Researcher: Which surface of the target does this antibody Fv cover?

Modeller: The target is a lipoprotein from Gammaproteobacteria, and the Fv lies across several strands, the adjoining loops and a short helical stretch. All the structures and outcomes here come from computation, and none from measurement.

Researcher: The target sequence is: MIAKWTAALLMGALAWGSCTAQAEEARPPVADKVVAYQGQQGLKVWTLRIGEAAAGEALLQVEGLDHDWDRLIHKVKVEKSARDSRYSTELNGSKYVILIVRDGWGELYLPGEQQTRQVAYSESLSSAGEPQAFLTDYLEQK

The starting Fv is: VH: QVQLLESGAVLARPGTSVKISCKASGFTLTDHDIHWVKQRPGQGLEWIGGNIKDKGEIMYDPKFQGRVTITADTSTSTVFMELSSLRSEDTAVYYCARLMGSDLDYWGQGTLVTVSS VL: DIQMTQSPSSLSASVGDRVTITCKASQDIRNKLSWYQQKPEKAPKSLIYYAFALQDGVPSRFSGSGSGTDYTLTISSLQPEDFATYYCLQLDSDGATFGGGTKVEIK

Folding the sequences together gives this model.
């Protein structure tokens, strides 16, 4: 009666391995420079391209808000066109465009706000950004 | 620390040429373009010209076209402006300034050019 | 070729006054407008870029607004160090144009 005991143990082991580990996201390469924007009243938007250039991925953080997204780091898709660059994430299962940039200035779209917030490229903020620290903060965020 | 240091004041005769230098430090000329601005005594600011990176060439205000030449030596981090066929109206302070986007964010101290017979 | 009309050409004001300076462009310049302060015998200093963005180290009493063809520099409470001449600049890939300047004088 030994022939009935084969195969079932291999299926269990694979399922167990899949259920027990949330692998940390691998540490992707990052761009050499953070690209940052300033708005009014202390508003800042930090972006950093990550991974392979063709993937069109970046990190985005908004700072200086009374909003649930204050200091939250988003992983976003970047879609470039002749008109603009659009940074989007997923919100409630749907694409949500957070930031649209054209010609060095742009508009920030926050959930629950009817008015957009204007932002402009800042060389000083961009130069102060630390790409590896930004990535580390994202990877350690819950 | 971004700095633009211009060459010293010039006294010139009508019909001659002047060449002004602008030495950049704290950034590279491959990343940022230098523009030139004229200001006559007691008058406003006038844009002369500069390199616009997405055009790949130097643009000049039509008032100066044909008399002004802007050149750069990236190995010495220096930009030059040469103004020829000098006239009394060319008596002015000449500024170099760094272009950032659509803004001239850092300025040289100015070079006084005096044209008199 | 873009024309920039800056007004007024001069004004007199007291410490604490609110000062407003305008620039009008002959066509839409898409916020590609900057503001400069110049004191006698000094180089201009960048104040505001992209119509609204405050340059580093510029006090928060300075602000910029506007869009399209109409742009405004506001000093909310004039200080002694703010008596100067102010210029707007439009600059794009086709060239650049300064406004005529606004001299802000002590009343």
């Amino acid at each position: 009666m030994i022939a009935k005991w084969t195969a079932a143990l291999l299926m269990g082991a694979l399922a167990w391995g899949s259920c027990t580990a949330q692998a940390e996201e691998a540490r992707p390469p990052v761009a050499d420079k953070v690209v940052a924007y300033q708005g009014q009243q202390g508003l800042k938007v930090w972006t950093l391209r990550i991974g392979e250039a063709a993937a069109g991925e970046a990190l985005l953080q908004v700072e200086g808000l009374d909003h649930d997204w204050d200091r939250l780091i988003h992983k976003v898709k970047v879609e470039k066109s002749a008109r603009d660059s659009r940074y989007s994430t997923e919100l409630n299962g749907s694409k949500y465009v957070i930031l649209i940039v054209r010609d060095g200035w742009g508009e920030l779209y926050l959930p629950g706000e009817q008015q957009t917030r204007q932002v402009a490229y800042s060389e000083s903020l961009s130069s102060a950004g630390e790409p590896q620290a930004f990535l580390t903060d994202y990877l350690e965020q819950k | 620390q971004v700095q633009l240091l211009e060459s010293g004041a010039v006294l010139a005769r009508p019909g001659t040429s002047v060449k002004i230098s602008c030495k950049a430090s704290g950034f590279t000329l491959t990343d940022h373009d230098i523009h030139w601005v004229k200001q006559r005594p007691g008058q406003g600011l006038e844009w002369i010209g500069g390199n616009i990176k997405d055009k790949g060439e130097i643009m000049y205000d039509p008032k100066f076209q044909g008399r002004v030449t802007i050149t750069a030596d990236t190995s010495t981090s220096t930009v030059f402006m040469e103004l020829s066929s000098l006239r009394s109206e060319d008596t002015a302070v000449y500024y170099c300034a760094r272009l950032m986007g659509s803004d001239l964010d850092y300025w040289g101290q100015g070079t006084l050019v005096t044209v008199s017979s | 070729d873009i024309q920039m009309t800056q007004s007024p050409s001069s004004l007199s004001a007291s410490v604490g006054d609110r000062v407003t300076i305008t620039c009008k462009a002959s066509q839409d310049i898409r916020n590609k407008l900057s503001w400069y302060q110049q004191k006698p015998e000094k180089a201009p200093k960048s104040l505001i870029y992209y119509a609204f963005a405050l340059q580093d180290g510029v006090p928060s009493r300075f602000s910029g607004s506007g869009s399209g063809t109409d742009y405004t520099l506001t000093i909310s409470s004039l200080q002694p160090e703010d008596f100067a001449t102010y210029y707007c600049l439009q600059l794009d890939s086709d060239g650049a144009t300064f406004g005529g300047g606004t001299k802000v004088e002590i009343k």

Modeller: H: marks the heavy chain and L: the light chain, each numbered sequentially. Residues without a prefix belong to the target.

Researcher: The first swap is L:p.Phe52Lys in CDR-L2, where the phenylalanine rests against Gln40, Gln118, Val119 and Ala120. What happens?

Modeller: The modelled interaction gets far weaker, with no reliable placement of the Fv. A flexible, charged lysine probably cannot replace a flat ring covering these uncharged strand residues.

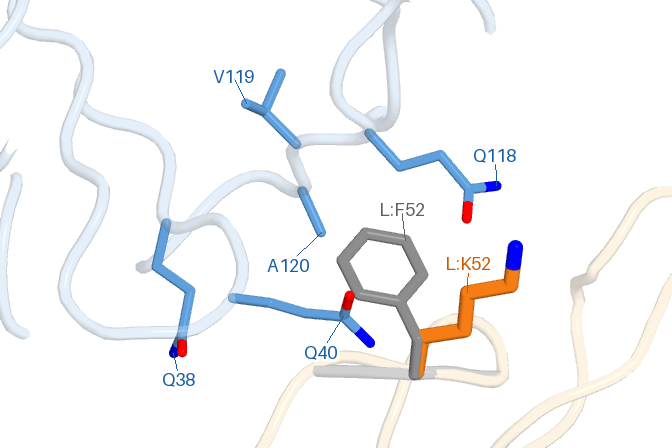
L:p.Phe52Lys near Gln40, Gln118, Val119 and Ala120, with the old side chain gray, the new one orange and target residues blue. In every panel, a dashed line is a polar contact in that particular model; only those that persist from model to model count as bonds in the text.

Researcher: And L:p.Tyr49Phe? This framework tyrosine hydrogen-bonds to Gln38 and the backbone of Tyr121.

Modeller: It ranks far worse, and the docking becomes uncertain. Phenylalanine keeps the ring and lacks only the hydroxyl, which suggests those hydrogen bonds anchor the interface.

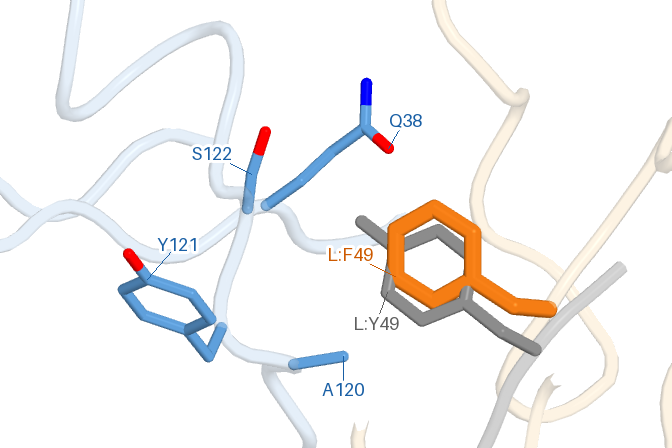
L:p.Tyr49Phe beside Gln38, Ala120, Tyr121 and Ser122.

Researcher: In CDR-H3, H:p.Gly101Leu replaces a glycine that has no stable contact with the target. How does it fare?

Modeller: It is predicted to boost binding, and becomes the running best. The leucine settles against Gly104 and Tyr121, probably burying surface that glycine leaves uncovered.

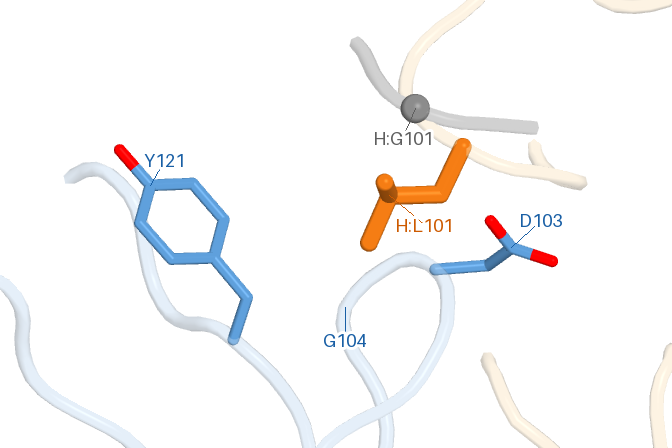
H:p.Gly101Leu with Asp103, Gly104 and Tyr121.

Researcher: In the same loop, H:Asp105 sits near Glu123, which is also negative. What does H:p.Asp105Lys do?

Modeller: It underperforms in silico, so the aspartate stays. The lysine does form a salt bridge with Glu123, so the contacts don't explain the loss. Possibly the aspartate helps shape its own loop.

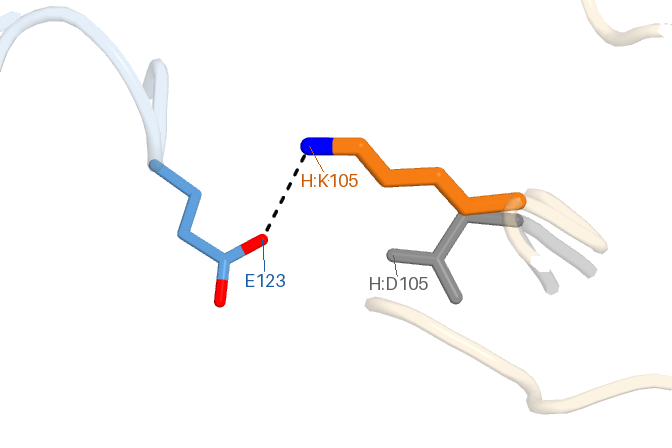
H:p.Asp105Lys and Glu123.

Researcher: What about L:p.Tyr49Leu, at the tyrosine that bonds to Gln38 and the Tyr121 backbone?

Modeller: That is predicted to be very harmful, and no dependable binding arrangement emerges. Like phenylalanine, leucine is hydrophobic but has no side-chain group to make those bonds.

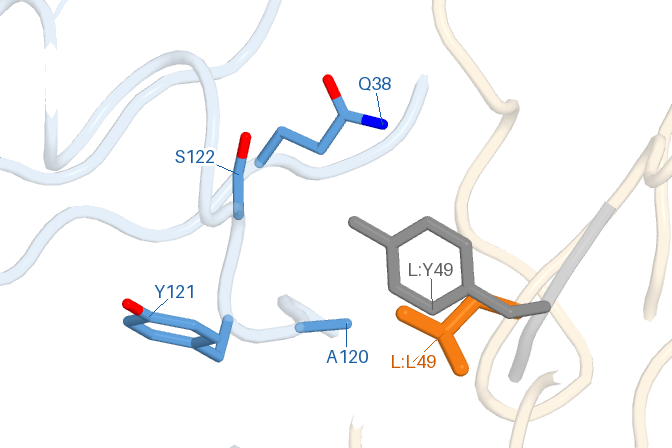
L:p.Tyr49Leu among Gln38, Ala120, Tyr121 and Ser122.

Researcher: H:p.Leu101Pro changes the leucine now lying against Gly104 and Tyr121. How does it compare?

Modeller: It ranks worse, and the leucine remains. Proline makes no lasting target contact, and H:Asp105 is no longer near Glu123. Proline's short reach and constrained backbone may alter how the loop sits.

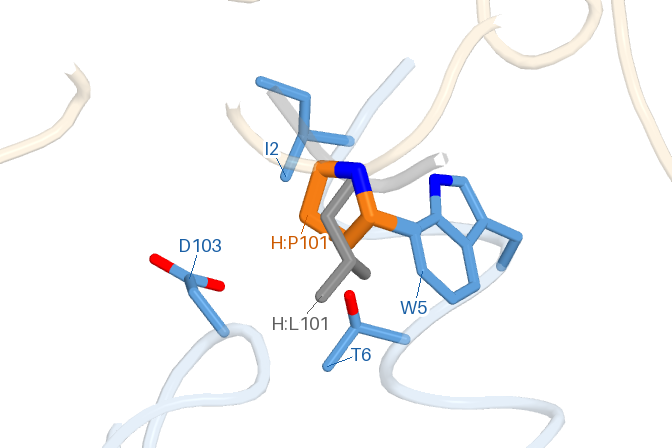
H:p.Leu101Pro, drawn with Ile2, Trp5, Thr6 and Asp103.

Researcher: In the running best, L:Phe52 covers Gly39, Gln40, Gln118 and Val119. What comes of L:p.Phe52Thr?

Modeller: Predicted binding diminishes sharply, and the Fv has no convincing position. A small polar residue does poorly here, as a long charged one does, so the site seems to need a broad hydrophobic face.

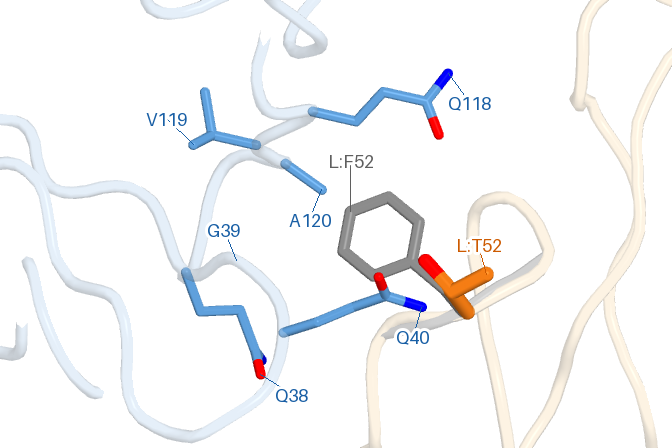
L:p.Phe52Thr with Gln38, Gly39, Gln40, Gln118, Val119 and Ala120.

Researcher: Over in CDR-H1, H:His32 just grazes Glu123. What is the result of H:p.His32Leu?

Modeller: The modelled interaction gets weaker, so the histidine is kept. Leucine has no consistent contact with the target. A side chain able to hydrogen-bond probably makes a better neighbour for a carboxylate.

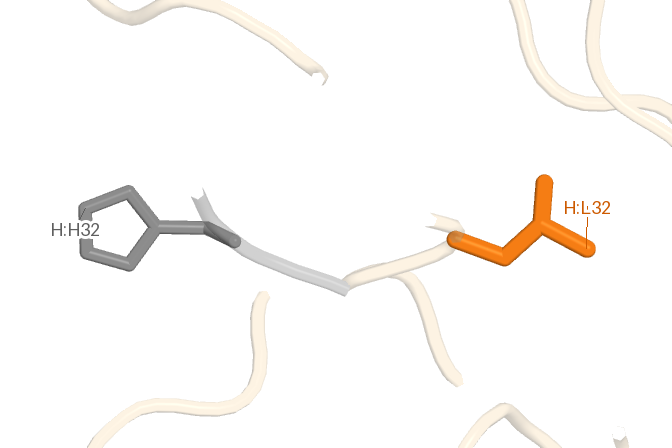
A close-up of H:p.His32Leu.

Researcher: L:Tyr50 in CDR-L2 hydrogen-bonds to the Asp103 backbone and leans on Gly104, Trp105 and Ala120. How does L:p.Tyr50Glu turn out?

Modeller: It underperforms badly in silico, leaving the complex poorly defined. Glutamate would put a charge against the nonpolar Trp105 and Ala120, close to the acidic Asp103, and both are likely to be costly.

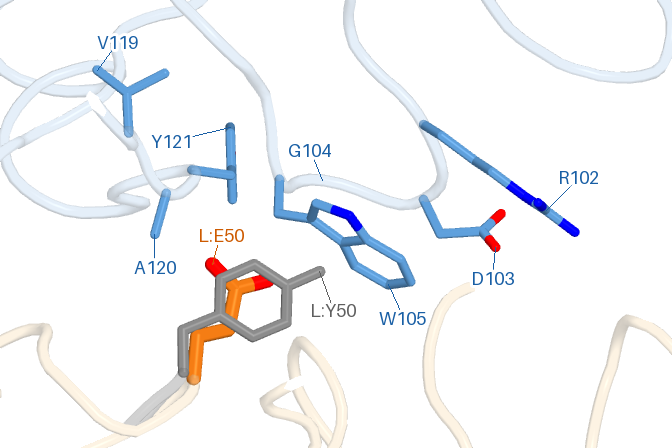
L:p.Tyr50Glu with Arg102, Asp103, Gly104, Trp105, Ala120 and Tyr121.

Researcher: In the same loop, L:Ala53 touches Gln38. What about L:p.Ala53Leu?

Modeller: It ranks far worse, with no trustworthy fit to the target. There may be too little room for leucine, especially as L:Tyr49 and the backbone of L:Leu54 also bond to Gln38.

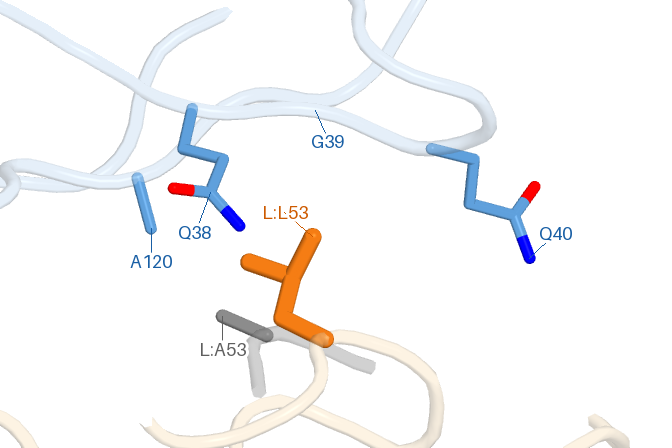
L:p.Ala53Leu near Gln38, Gly39, Gln40 and Ala120.

Researcher: L:p.Tyr50Met returns to the tyrosine that bonds to the Asp103 backbone and contacts Gly104, Trp105 and Ala120. What is the prediction?

Modeller: This swap outperforms the running best in silico and is carried forward. Methionine keeps the packing with Trp105 and Ala120 while giving up the hydrogen bond and the Gly104 contact. Taken with the glutamate result, that suggests nonpolar fit matters most here, and a flexible side chain may fit more comfortably than the ring.

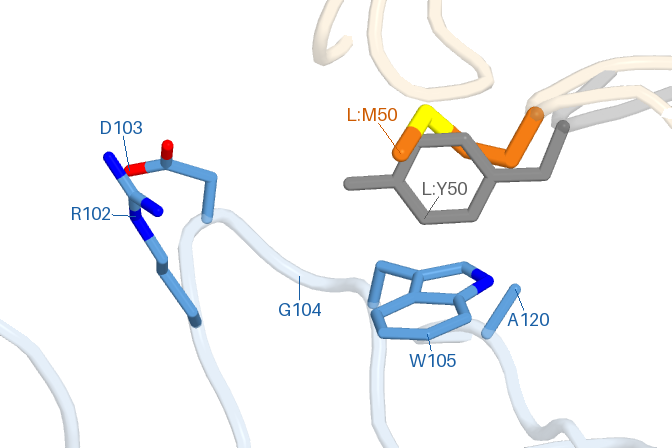
L:p.Tyr50Met with Arg102, Asp103, Gly104, Trp105 and Ala120.

Researcher: And H:p.Leu101Ile, exchanging the leucine against Gly104 and Tyr121 for its isomer?

Modeller: It is predicted to be harmless but no improvement, so leucine stays. Isoleucine contacts Tyr121 without Gly104, and H:Met100 now meets Tyr121 too. Either side chain apparently supplies the hydrophobic reach that glycine and proline lack.

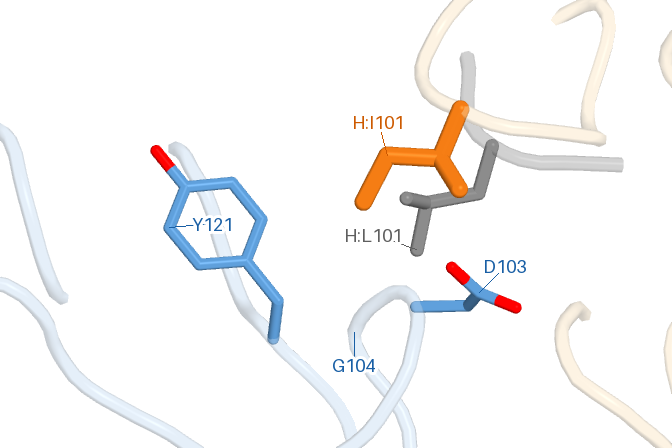
H:p.Leu101Ile beside Asp103, Gly104 and Tyr121.

Researcher: L:Tyr49 now rests on Ala120 as well as bonding to Gln38 and the Tyr121 backbone. What does L:p.Tyr49Asp give?

Modeller: A much weaker modelled interaction, and no settled orientation. Aspartate can accept hydrogen bonds, but it is short and charged. Polarity alone seems insufficient without a ring to carry the hydroxyl out to its partners.

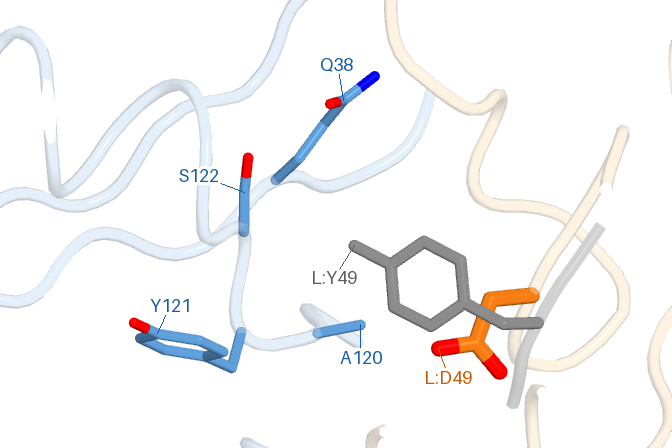
L:p.Tyr49Asp with Gln38, Ala120, Tyr121 and Ser122.

Researcher: In CDR-L1, L:Asn31 hydrogen-bonds to Gln118. How does L:p.Asn31His do?

Modeller: It is predicted to be helpful and joins the running best. The histidine loses the Gln118 bond and lies against Trp105. Ring contact with the tryptophan may be worth more than a hydrogen bond for which water can compete.

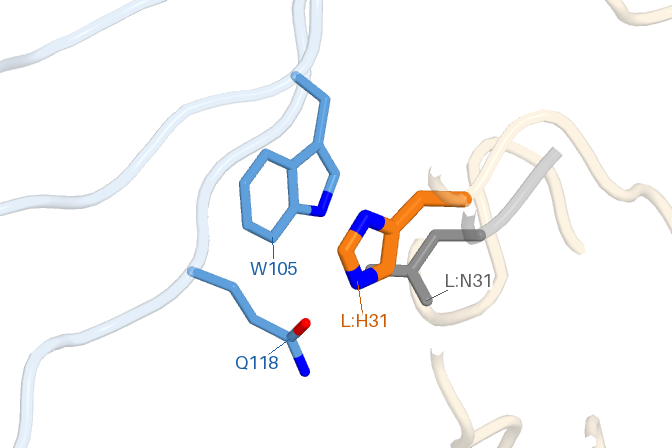
L:p.Asn31His with Trp105 and Gln118.

Researcher: H:Arg98 in CDR-H3 forms a salt bridge with Glu123. What follows from H:p.Arg98Asn?

Modeller: The swap is predicted to diminish binding greatly, and the Fv can no longer be placed with confidence. Asparagine has neither the charge nor the length of arginine, so the lost salt bridge is a likely cause.

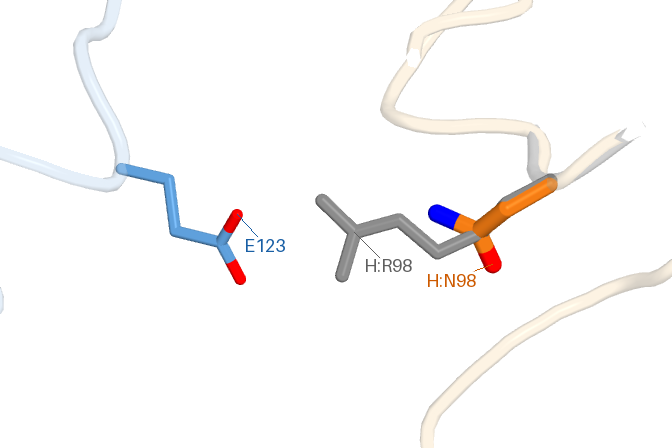
H:p.Arg98Asn and Glu123.

Researcher: L:Arg30 in CDR-L1 makes a salt bridge with Asp103 and lies against the similarly charged Arg102. What about L:p.Arg30Gln?

Modeller: It ranks about the same, and the arginine is retained. Glutamine only brushes Arg102. Losing an attraction and a repulsion together may roughly cancel out.

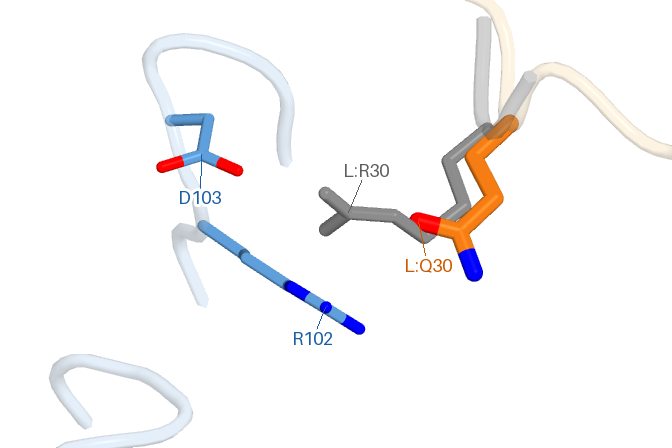
L:p.Arg30Gln beside Arg102 and Asp103.

Researcher: How does L:p.Tyr49Leu behave in the current running best? The tyrosine here contacts Ala120 and Tyr121, and still bonds to Gln38 and the Tyr121 backbone.

Modeller: Again it ranks far worse, so the tyrosine stays. Leucine makes only a glancing contact with Tyr121 and neither hydrogen bond. The gains elsewhere apparently cannot replace this anchor.

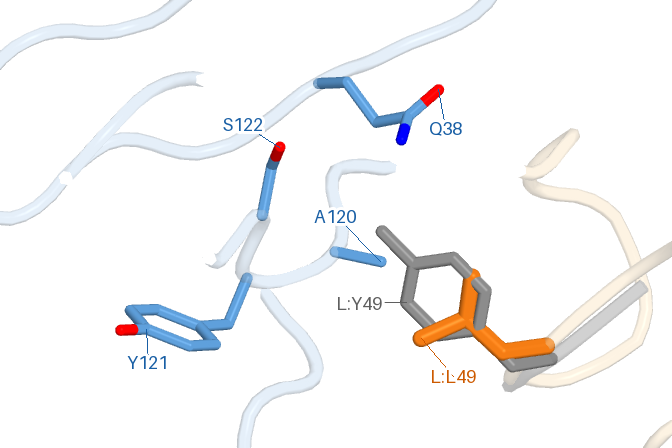
L:p.Tyr49Leu with Gln38, Ala120, Tyr121 and Ser122.

Researcher: Which design is best overall?

Modeller: The one carrying H:p.Gly101Leu + L:p.Asn31His + L:p.Tyr50Met. It ranks far better than the start, and its interface is predicted with confidence.

Its sequence is: VH: QVQLLESGAVLARPGTSVKISCKASGFTLTDHDIHWVKQRPGQGLEWIGGNIKDKGEIMYDPKFQGRVTITADTSTSTVFMELSSLRSEDTAVYYCARLMLSDLDYWGQGTLVTVSS VL: DIQMTQSPSSLSASVGDRVTITCKASQDIRHKLSWYQQKPEKAPKSLIYMAFALQDGVPSRFSGSGSGTDYTLTISSLQPEDFATYYCLQLDSDGATFGGGTKVEIK

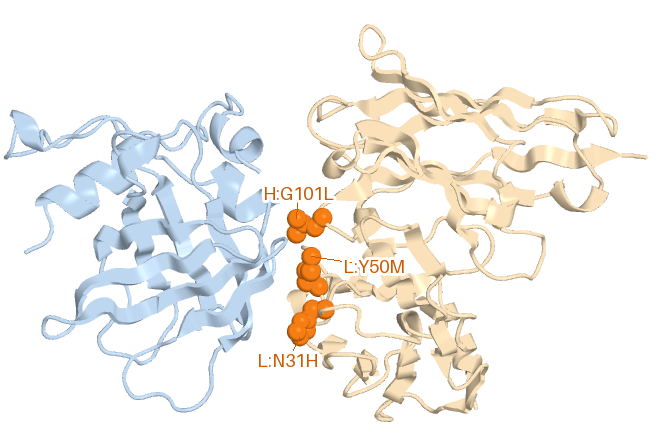
The final complex, with the target pale blue, the binder pale orange and side chains that differ from the start as orange spheres.

Researcher: So what does this target want from a binder?

Modeller: The predictions favor a light-chain core on the strands: tyrosine at L:49 for Gln38 and the Tyr121 backbone, phenylalanine at L:52 over Gly39, Gln40 and Gln118 to Ala120, and a small alanine at L:53. Around that core they favor close packing, with methionine at L:50 and histidine at L:31 against Trp105, and leucine or isoleucine at H:101 against Tyr121.

At Glu123, they favor arginine at H:98 and histidine at H:32, while L:30 accepts arginine or glutamine. They disfavor losing the hydroxyl or its reach at L:49, lysine or threonine at L:52, negative charge at L:50, bulk at L:53 and proline at H:101. They also favor aspartate over lysine at H:105, even though lysine offers a salt bridge.